The target is Gp65, from Burkholderiaceae.

Target sequence: MSEIACIELSSVPAPLVSCAARRVDGKSGDRVIAFNGCPVVGREVDGGEIEFSFPRTIEIRESLIDWMLYWGIPFRVMP

Starting nanobody sequence: EVQLVESGGGVVQPGGSLRLSCAASGFTISTLWMHWVRQAPGKGPEWVSSIFGDYDFELYADSVKGRFTISRDNSKNTLYLQMNSLRPEDTALYYCARTRGFPGGSPGDVSGLDYSSQGTLVTVSS

This is the structural model for those sequences.
């Protein structure tokens, strides 16, 4: 069971969006996005949202939360 | 215990190639951003490249883009850096690292790197 942190792309500051790298992952077919300073890669989903699988490693989870708080990005956690 | 052991450095002529290896133990590299960072004599650390393990998502500094390729072998828990078209300015001590954040950006800059390796020296000279 994995928790998901979910954010709206529109809530991400423009400088982070403009510099972000995007790929379609060859294995999964997922549309994925990497933001500067973000410790995990997000999955772009319909409706303008980005999902991060919450990392199991506590240090990486804290880094993801710190990144969102630093940039003022609201998030919700989904089971 | 977390360990990262680099190898593959050496002396090479300009235009030459080297392949660096970083054997990891104590954690699984496929679940994290893994990085190469270099430090030229008398200079501070410079981020070179990163790869994210859940996806084959690769990033490069502009100074190495098109010449260096980061990769990994999950079955060997090993990170690689293929360096082609080497130039004298690539001379440096090369380190691999894991991180909670991405180097070169706000939070997770080089201060967010978690590494314990000695590096491997690459010298590019004629």
């Amino acid at each position: 069971m994995s928790e998901i942190a979910c954010i709206e792309l529109s809530s991400v500051p423009a400088p982070l969006v403009s510099c972000a790298a995007r790929r379609v992952d060859g294995k999964s077919g997922d549309r994925v996005i990497a933001f500067n300073g973000c410790p995990v890669v997000g999955r772009e989903v319909d409706g303008g949202e980005i999902e991060f699988s919450f990392p199991r490693t506590i240090e990486i989870r804290e880094s993801l939360i710190d990144w969102m708080l630093y940039w003022g990005i609201p998030f919700r956690v989904m089971p | 215990e977390v360990q990262l052991v680099e190898s593959g450095g050496g002396v090479v002529q300009p235009g030459g190639s080297l392949r660096l290896s970083c054997a990891a133990s104590g954690f699984t590299i496929s679940t994290l951003w893994m990085h190469w960072v270099r430090q030229a004599p008398g200079k501070g650390p410079e981020w070179v490249s990163s790869i994210f393990g859940d996806y084959d998502f690769e990033l490069y500094a502009d100074s190495v883009k098109g010449r260096f390729t980061i990769s990994r072998d999950n079955s060997k828990n090993t990170l690689y850096l293929q360096m082609n078209s080497l130039r004298p300015e690539d001379t440096a001590l090369y380190y691999c690292a894991r991180t909670r954040g991405f180097p070169g950006g706000s939070p997770g800059d080089v201060s967010g790197l978690d590494y314990s390796s000695q590096g491997t020296l690459v010298t590019v000279s004629s």

All structures and changes in binding described here are computed, not measured.

Combining p.Phe57Tyr, p.Phe102Gln and p.Pro107Trp in the starting binder is predicted to be unfavorable for binding. Binder Phe57 originally lies against target strand residues Ala21, Arg23 and Val32 to Ala34, along with Val41, while binder Phe102 meets target Gly37. The variant cannot be placed reliably. An added hydroxyl may suit the largely nonpolar patch poorly, but the mutations are not separated. The start remains the working design.

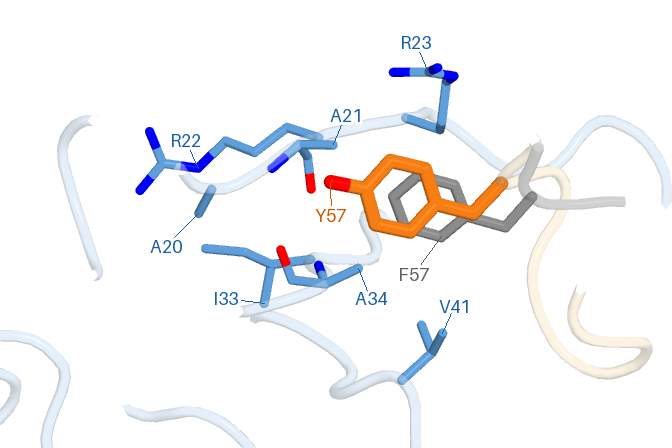
Binder p.Phe57Tyr overlaid on the earlier pose, with the old side chain gray, the new one orange and target residues, including Ala21, Arg23 and Ala34, blue. In every panel, a dashed line is a polar contact in that particular model; the discussion ignores those that don't recur across predictions.

Predicted binding verdict for p.Leu32Tyr, p.Arg100Leu, p.Pro107Leu and p.Gly112Ala in the binder: steady. Tyr32 keeps leucine's contact with target Ile60 and adds a hydrogen bond to target Glu59. Leu100 gives up a backbone hydrogen bond to target Ser63 and rests against Glu59. The pose shifts, bringing binder Phe102 onto target Ala21, Ala34 and Phe35. Gains and losses may cancel, and the working design stays.

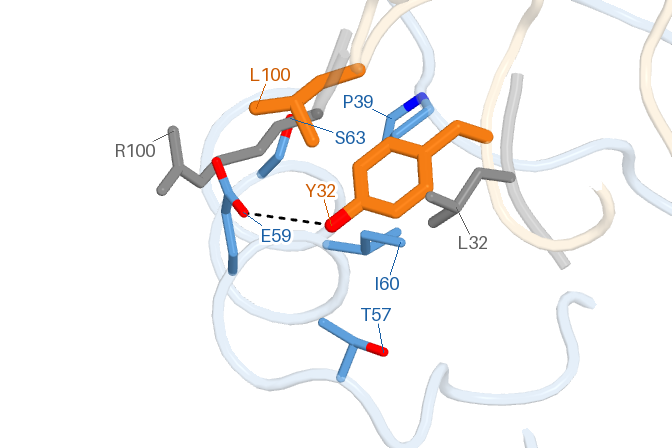
Binder p.Arg100Leu and p.Leu32Tyr beside target Glu59, Ile60 and Ser63.

The variant with p.Leu32Ser, p.Phe52Leu, p.Tyr55Phe and p.Pro107Asn shows reduced predicted binding. No dependable pose emerges. Serine offers less surface to target Ile60, leucine removes the ring against target Val40 and Val41, and phenylalanine lacks the hydroxyl that presumably bonds to target Asp30. Any of these could contribute, and none is kept.

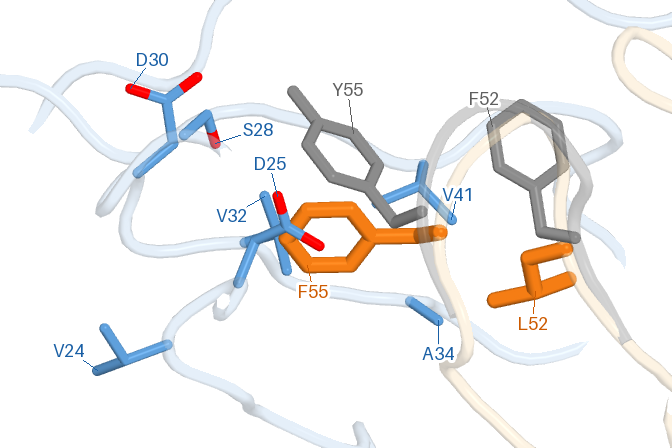
Binder p.Tyr55Phe and p.Phe52Leu overlaid on the earlier pose, near target Asp25, Asp30, Val32 and Val41.

The pair p.Thr31Asp and p.Glu58Thr is predicted to be favorable for binding. Binder Thr31 has no stable partner, whereas Asp31 lies against target Pro55 and Arg56 and hydrogen bonds to the backbone of target Arg56 and Thr57. A carboxylate is a good acceptor for backbone amides, which may explain the gain. Binder position 58 only grazes target Arg23 either way. Both mutations enter the working design.

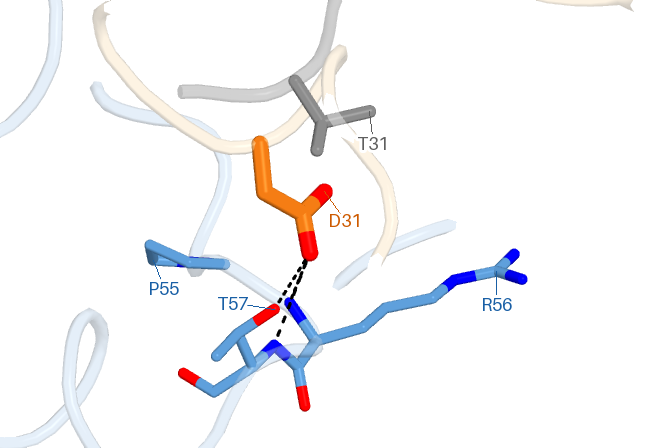
Binder p.Thr31Asp with target Pro55, Arg56 and Thr57.

Computed binding verdict for p.Arg100Leu with p.Gly101Ile: worsened. Binder Leu100 packs against target Glu59 and Ile60, where arginine only brushes Ile60, but Ile101 scarcely reaches target Pro39 and Ser63. Meanwhile, binder Asp31 loses its hold on target Pro55 and Arg56. That loss may outweigh the new packing, and the pair is set aside.

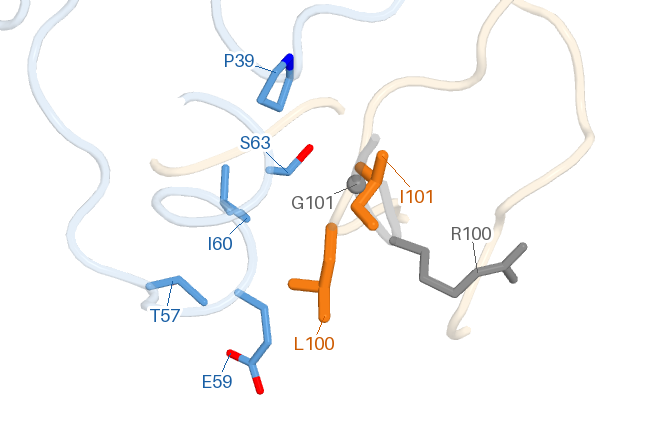
Binder p.Arg100Leu and p.Gly101Ile near target Pro39, Glu59, Ile60 and Ser63.

The variant carrying p.Phe52Tyr, p.Phe57Tyr, p.Phe102Val and p.Ser106Asn shows greatly reduced predicted binding. In the working design, Phe52 and Phe57 both meet target Val41, Phe102 now lies along target Ser63, Asp66, Trp67 and Tyr70, and Ser106 bonds to the backbone of target Gly37. Burying hydroxyls or losing a ring could be costly, but without a trustworthy pose the cause stays open. The variant is dropped.

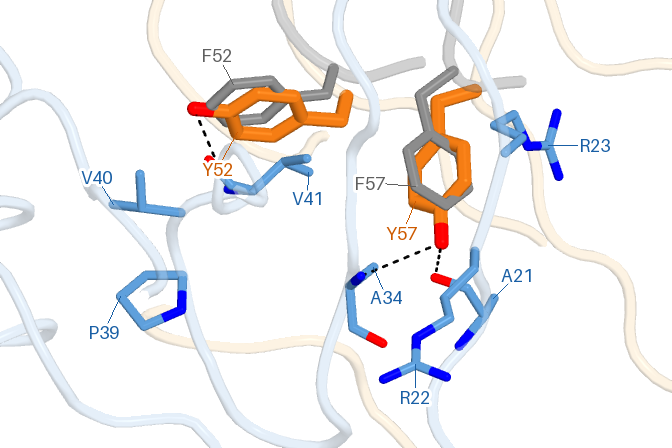
Binder p.Phe57Tyr and p.Phe52Tyr with target Arg23, Ala34, Val40 and Val41.

Together, p.Thr28Ser, p.Pro103Leu and p.Val110Gly are favorable for modelled binding. Binder Thr28 only skims target Thr57, while Ser28 hydrogen bonds to target Arg56, as binder Ser30 now does. Binder Arg100 gains contacts with target Glu59 and Ser63. Leu103 lightly touches the target and Gly110 has no partner, so they may act through loop shape. All three are adopted, although binder Asp31 loses packing on Arg56 and binder Ser106 its bond to target Gly37.

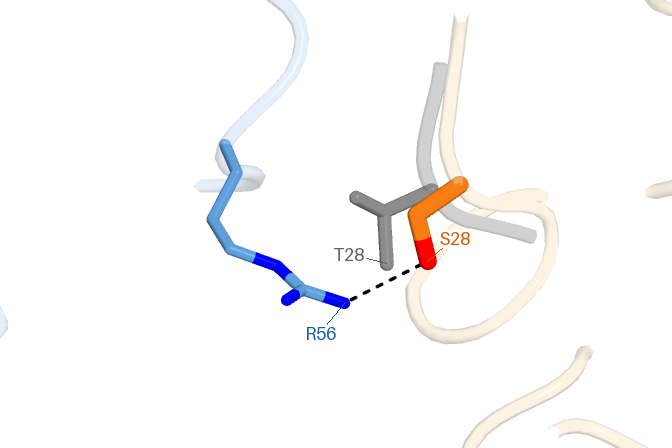
Binder p.Thr28Ser beside target Arg56.

Predicted binding verdict for p.Leu32Tyr, p.Phe52Lys, p.Arg100Leu and p.Gly101Ile in the binder: improved. Tyr32 again bonds to target Glu59. Lys52 gives up target Val40 but keeps Val41 and bonds to the backbone of target Pro39, as suits a nonpolar stem with a donor at its tip. Leu100 sacrifices a salt bridge with target Glu62 and lies against Pro39, Glu59, Ile60 and Ser63. Ile101 covers target Gly37 and Cys38, where glycine makes little contact.

Elsewhere, binder Asp31 moves from target Pro55 to Thr57 and Ile60, binder Trp33 bonds to the Pro39 backbone, and the serine bonds to target Arg56 disappear. The mutations at 100 and 101 were unfavorable as a pair on an earlier design, so their value appears to depend on their surroundings. All four are carried forward.

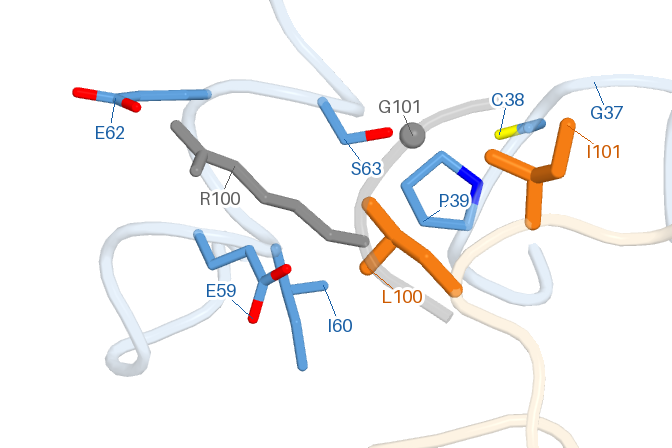
Binder p.Arg100Leu and p.Gly101Ile with target Gly37 to Pro39, Glu59, Ile60, Glu62 and Ser63.

The variant with p.Tyr55His, p.Asp56Ser, p.Phe57Leu and p.Leu100Phe shows sharply reduced computed binding. Its position on the target is unresolved. Binder Tyr55 normally covers target Asp25, Val32 and Val41, next to the broad footprint of binder Phe57. Smaller replacements may leave that surface poorly covered, while Phe100 may crowd the target helix. The working design stands.

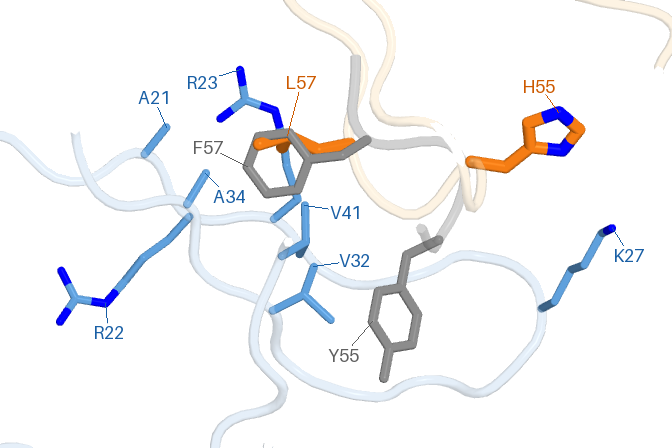
Binder p.Phe57Leu and p.Tyr55His overlaid on the earlier pose, near target Arg23, Val32, Ala34 and Val41.

On its own, p.Pro107Leu is predicted to be favorable for binding. Neither proline nor leucine makes lasting contact with the target, so the contacts do not explain the result. Removing proline's backbone restriction might let the binder's long loop settle differently. The mutation is kept.

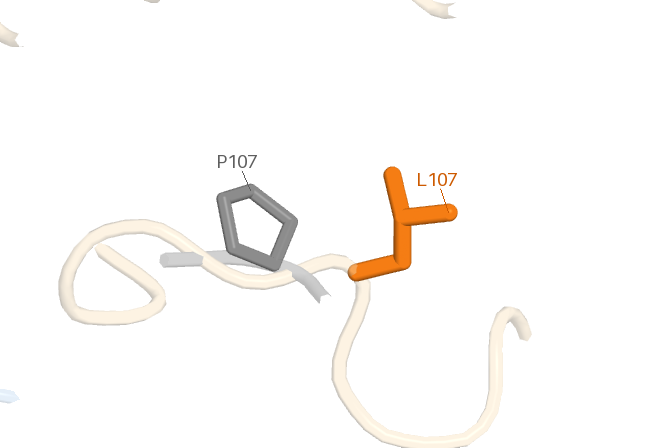
Binder p.Pro107Leu, with no target residue close enough to be drawn.

Modelled binding verdict for p.Ser28Thr, p.Lys52Glu, p.Ile101Gly and p.Asp109Asn: greatly worsened. Binder Glu52 still meets target Val41 but loses the bond to the Pro39 backbone, consistent with a carboxylate being unable to donate to a carbonyl. Gly101 surrenders most packing on target Gly37 to Pro39, and binder Asp54 releases Val41. New contacts, including a salt bridge from binder Arg98 to target Glu59, apparently cannot compensate. Nothing is retained.

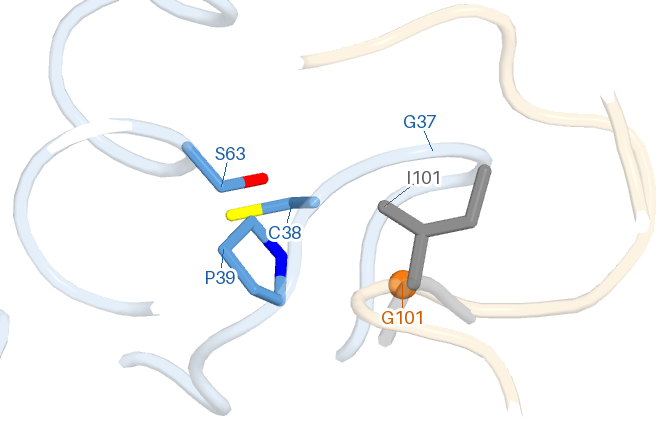
Binder p.Ile101Gly with target Gly37, Cys38, Pro39 and Ser63.

The p.Thr58Lys variant shows essentially unchanged predicted binding. Binder position 58 bonds to target Arg23 through its backbone, which probably explains why either side chain serves. Binder Lys52 loses its bond to target Pro39, suggesting that this bond alone is not decisive. The working design keeps Thr58.

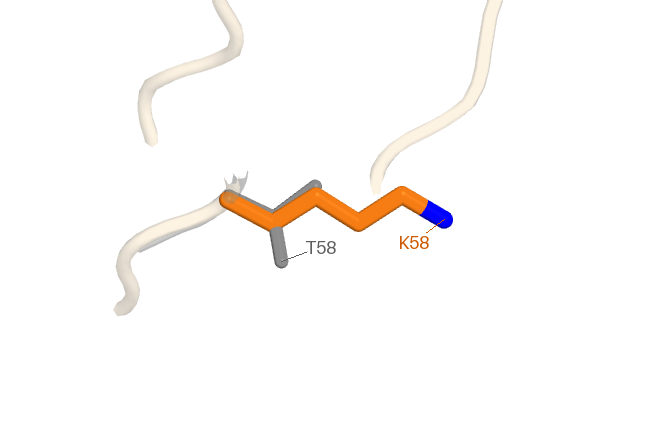
Binder p.Thr58Lys, with no target residue near enough to appear.

The combination of p.Asp31Thr, p.Ile101Leu and p.Leu107Phe is predicted to be strongly unfavorable for binding. Binder Thr31 only brushes target Thr57 and Ile60, where aspartate provides a hydrogen bond and packing. Leu101 retains target Gly37 and Pro39 but misses Cys38, hinting that the position of the side chain's branch matters. Position 107 still has no partner. The costs cannot be separated, and the variant is discarded.

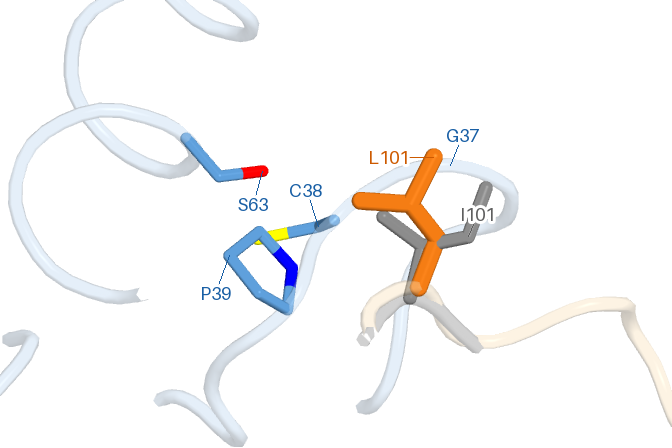
Binder p.Ile101Leu beside target Gly37, Cys38, Pro39 and Ser63.

Computed binding verdict for p.Trp33Met with p.Leu59Trp: much worse. Binder Trp33 rests on target Ala34 and Val41 and bonds to the Pro39 backbone. Methionine, with neither a flat ring nor a side-chain donor, keeps none of this. Binder Trp59 finds no partner, where leucine grazes target Ala21 and Arg23. The long binder loop also gains contacts with target Asn36 while losing packing on Cys38 and Ala21. Losing Trp33 is the likelier cause, and neither mutation is kept.

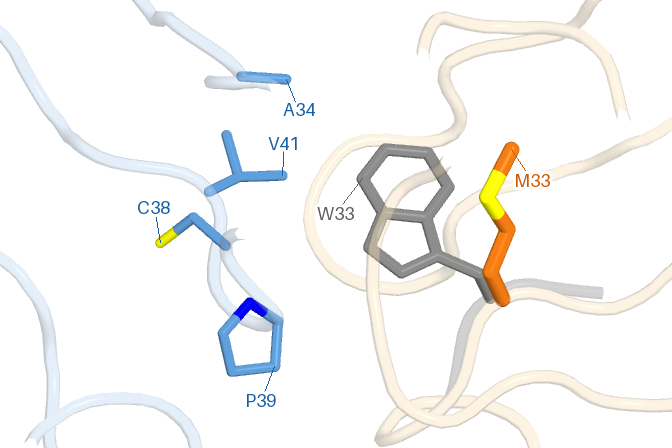
Binder p.Trp33Met with target Ala34, Cys38, Pro39 and Val41.

The variant carrying p.Tyr55Gly, p.Thr58Glu, p.Leu100Pro and p.Leu103Phe shows far weaker predicted binding. No reliable complex is obtained. Glycine removes the ring covering target Asp25, Val32 and Val41, and proline may distort the binder loop where Leu100 meets the target helix. Both are plausible causes, though neither is isolated. The working design is unchanged.

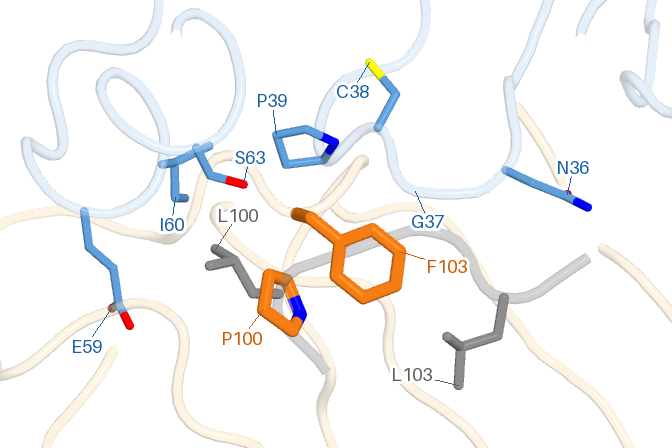
Binder p.Leu103Phe and p.Leu100Pro overlaid on the earlier pose, near target Asn36 to Pro39, Glu59, Ile60 and Ser63.

Pairing p.Tyr32His with p.Phe57Ser is highly unfavorable for predicted binding. The variant has no well-defined pose. Serine is probably too small and polar to replace binder Phe57 across the target strands, and histidine may not reach target Glu59 as tyrosine does. Neither is adopted.

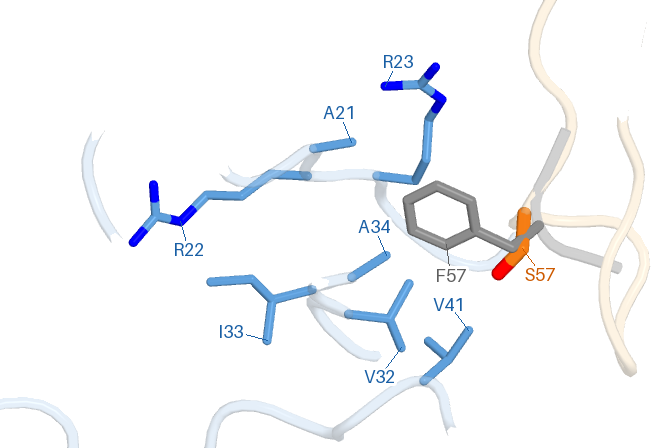
Binder p.Phe57Ser overlaid on the earlier pose, with target Ala21 to Arg23, Val32 to Ala34 and Val41.

The best design overall carries p.Thr28Ser, p.Thr31Asp, p.Leu32Tyr, p.Phe52Lys, p.Glu58Thr, p.Arg100Leu, p.Gly101Ile, p.Pro103Leu, p.Pro107Leu and p.Val110Gly. It is predicted to bind far better than the start, with a confidently modelled interface.

Final sequence: EVQLVESGGGVVQPGGSLRLSCAASGFSISDYWMHWVRQAPGKGPEWVSSIKGDYDFTLYADSVKGRFTISRDNSKNTLYLQMNSLRPEDTALYYCARTLIFLGGSLGDGSGLDYSSQGTLVTVSS

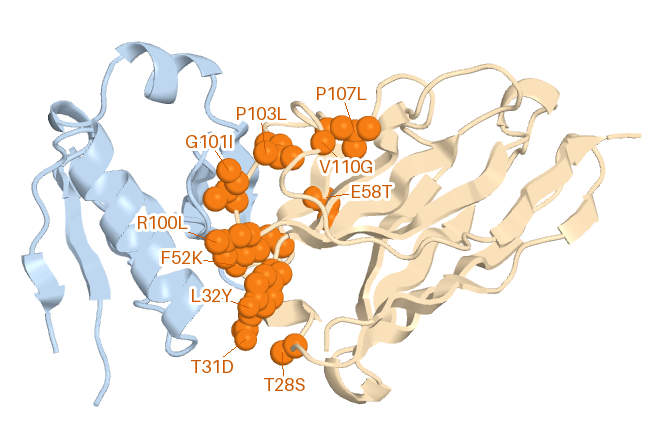
The whole final complex, with the target pale blue, the binder pale orange and side chains that differ from the start as orange spheres.

Against the target's strands and nearby Val41, the predictions favor aromatic side chains at binder Trp33, Tyr55 and Phe57. Along the target loop from Phe35 to Val41, they favor close packing by binder Ile101 and Phe102, with hydrogen bonds to the target backbone from binder Trp33, Lys52, Asp54 and the main chain of Phe102. Around the target helix, they favor a short acceptor, Asp31, for target Thr57, a hydroxyl-bearing ring, Tyr32, for target Glu59 and Ile60, and an aliphatic Leu100 in the company of Tyr32 and Lys52. Away from the contacts, leucine is preferred to proline at binder position 107.

The predictions argue against replacing binder Phe57, even with tyrosine, shrinking Trp33 or Tyr55, putting an acid at 52, or exchanging Asp31 or Ile101. These cautions come from combined mutations, so each position's share remains an inference.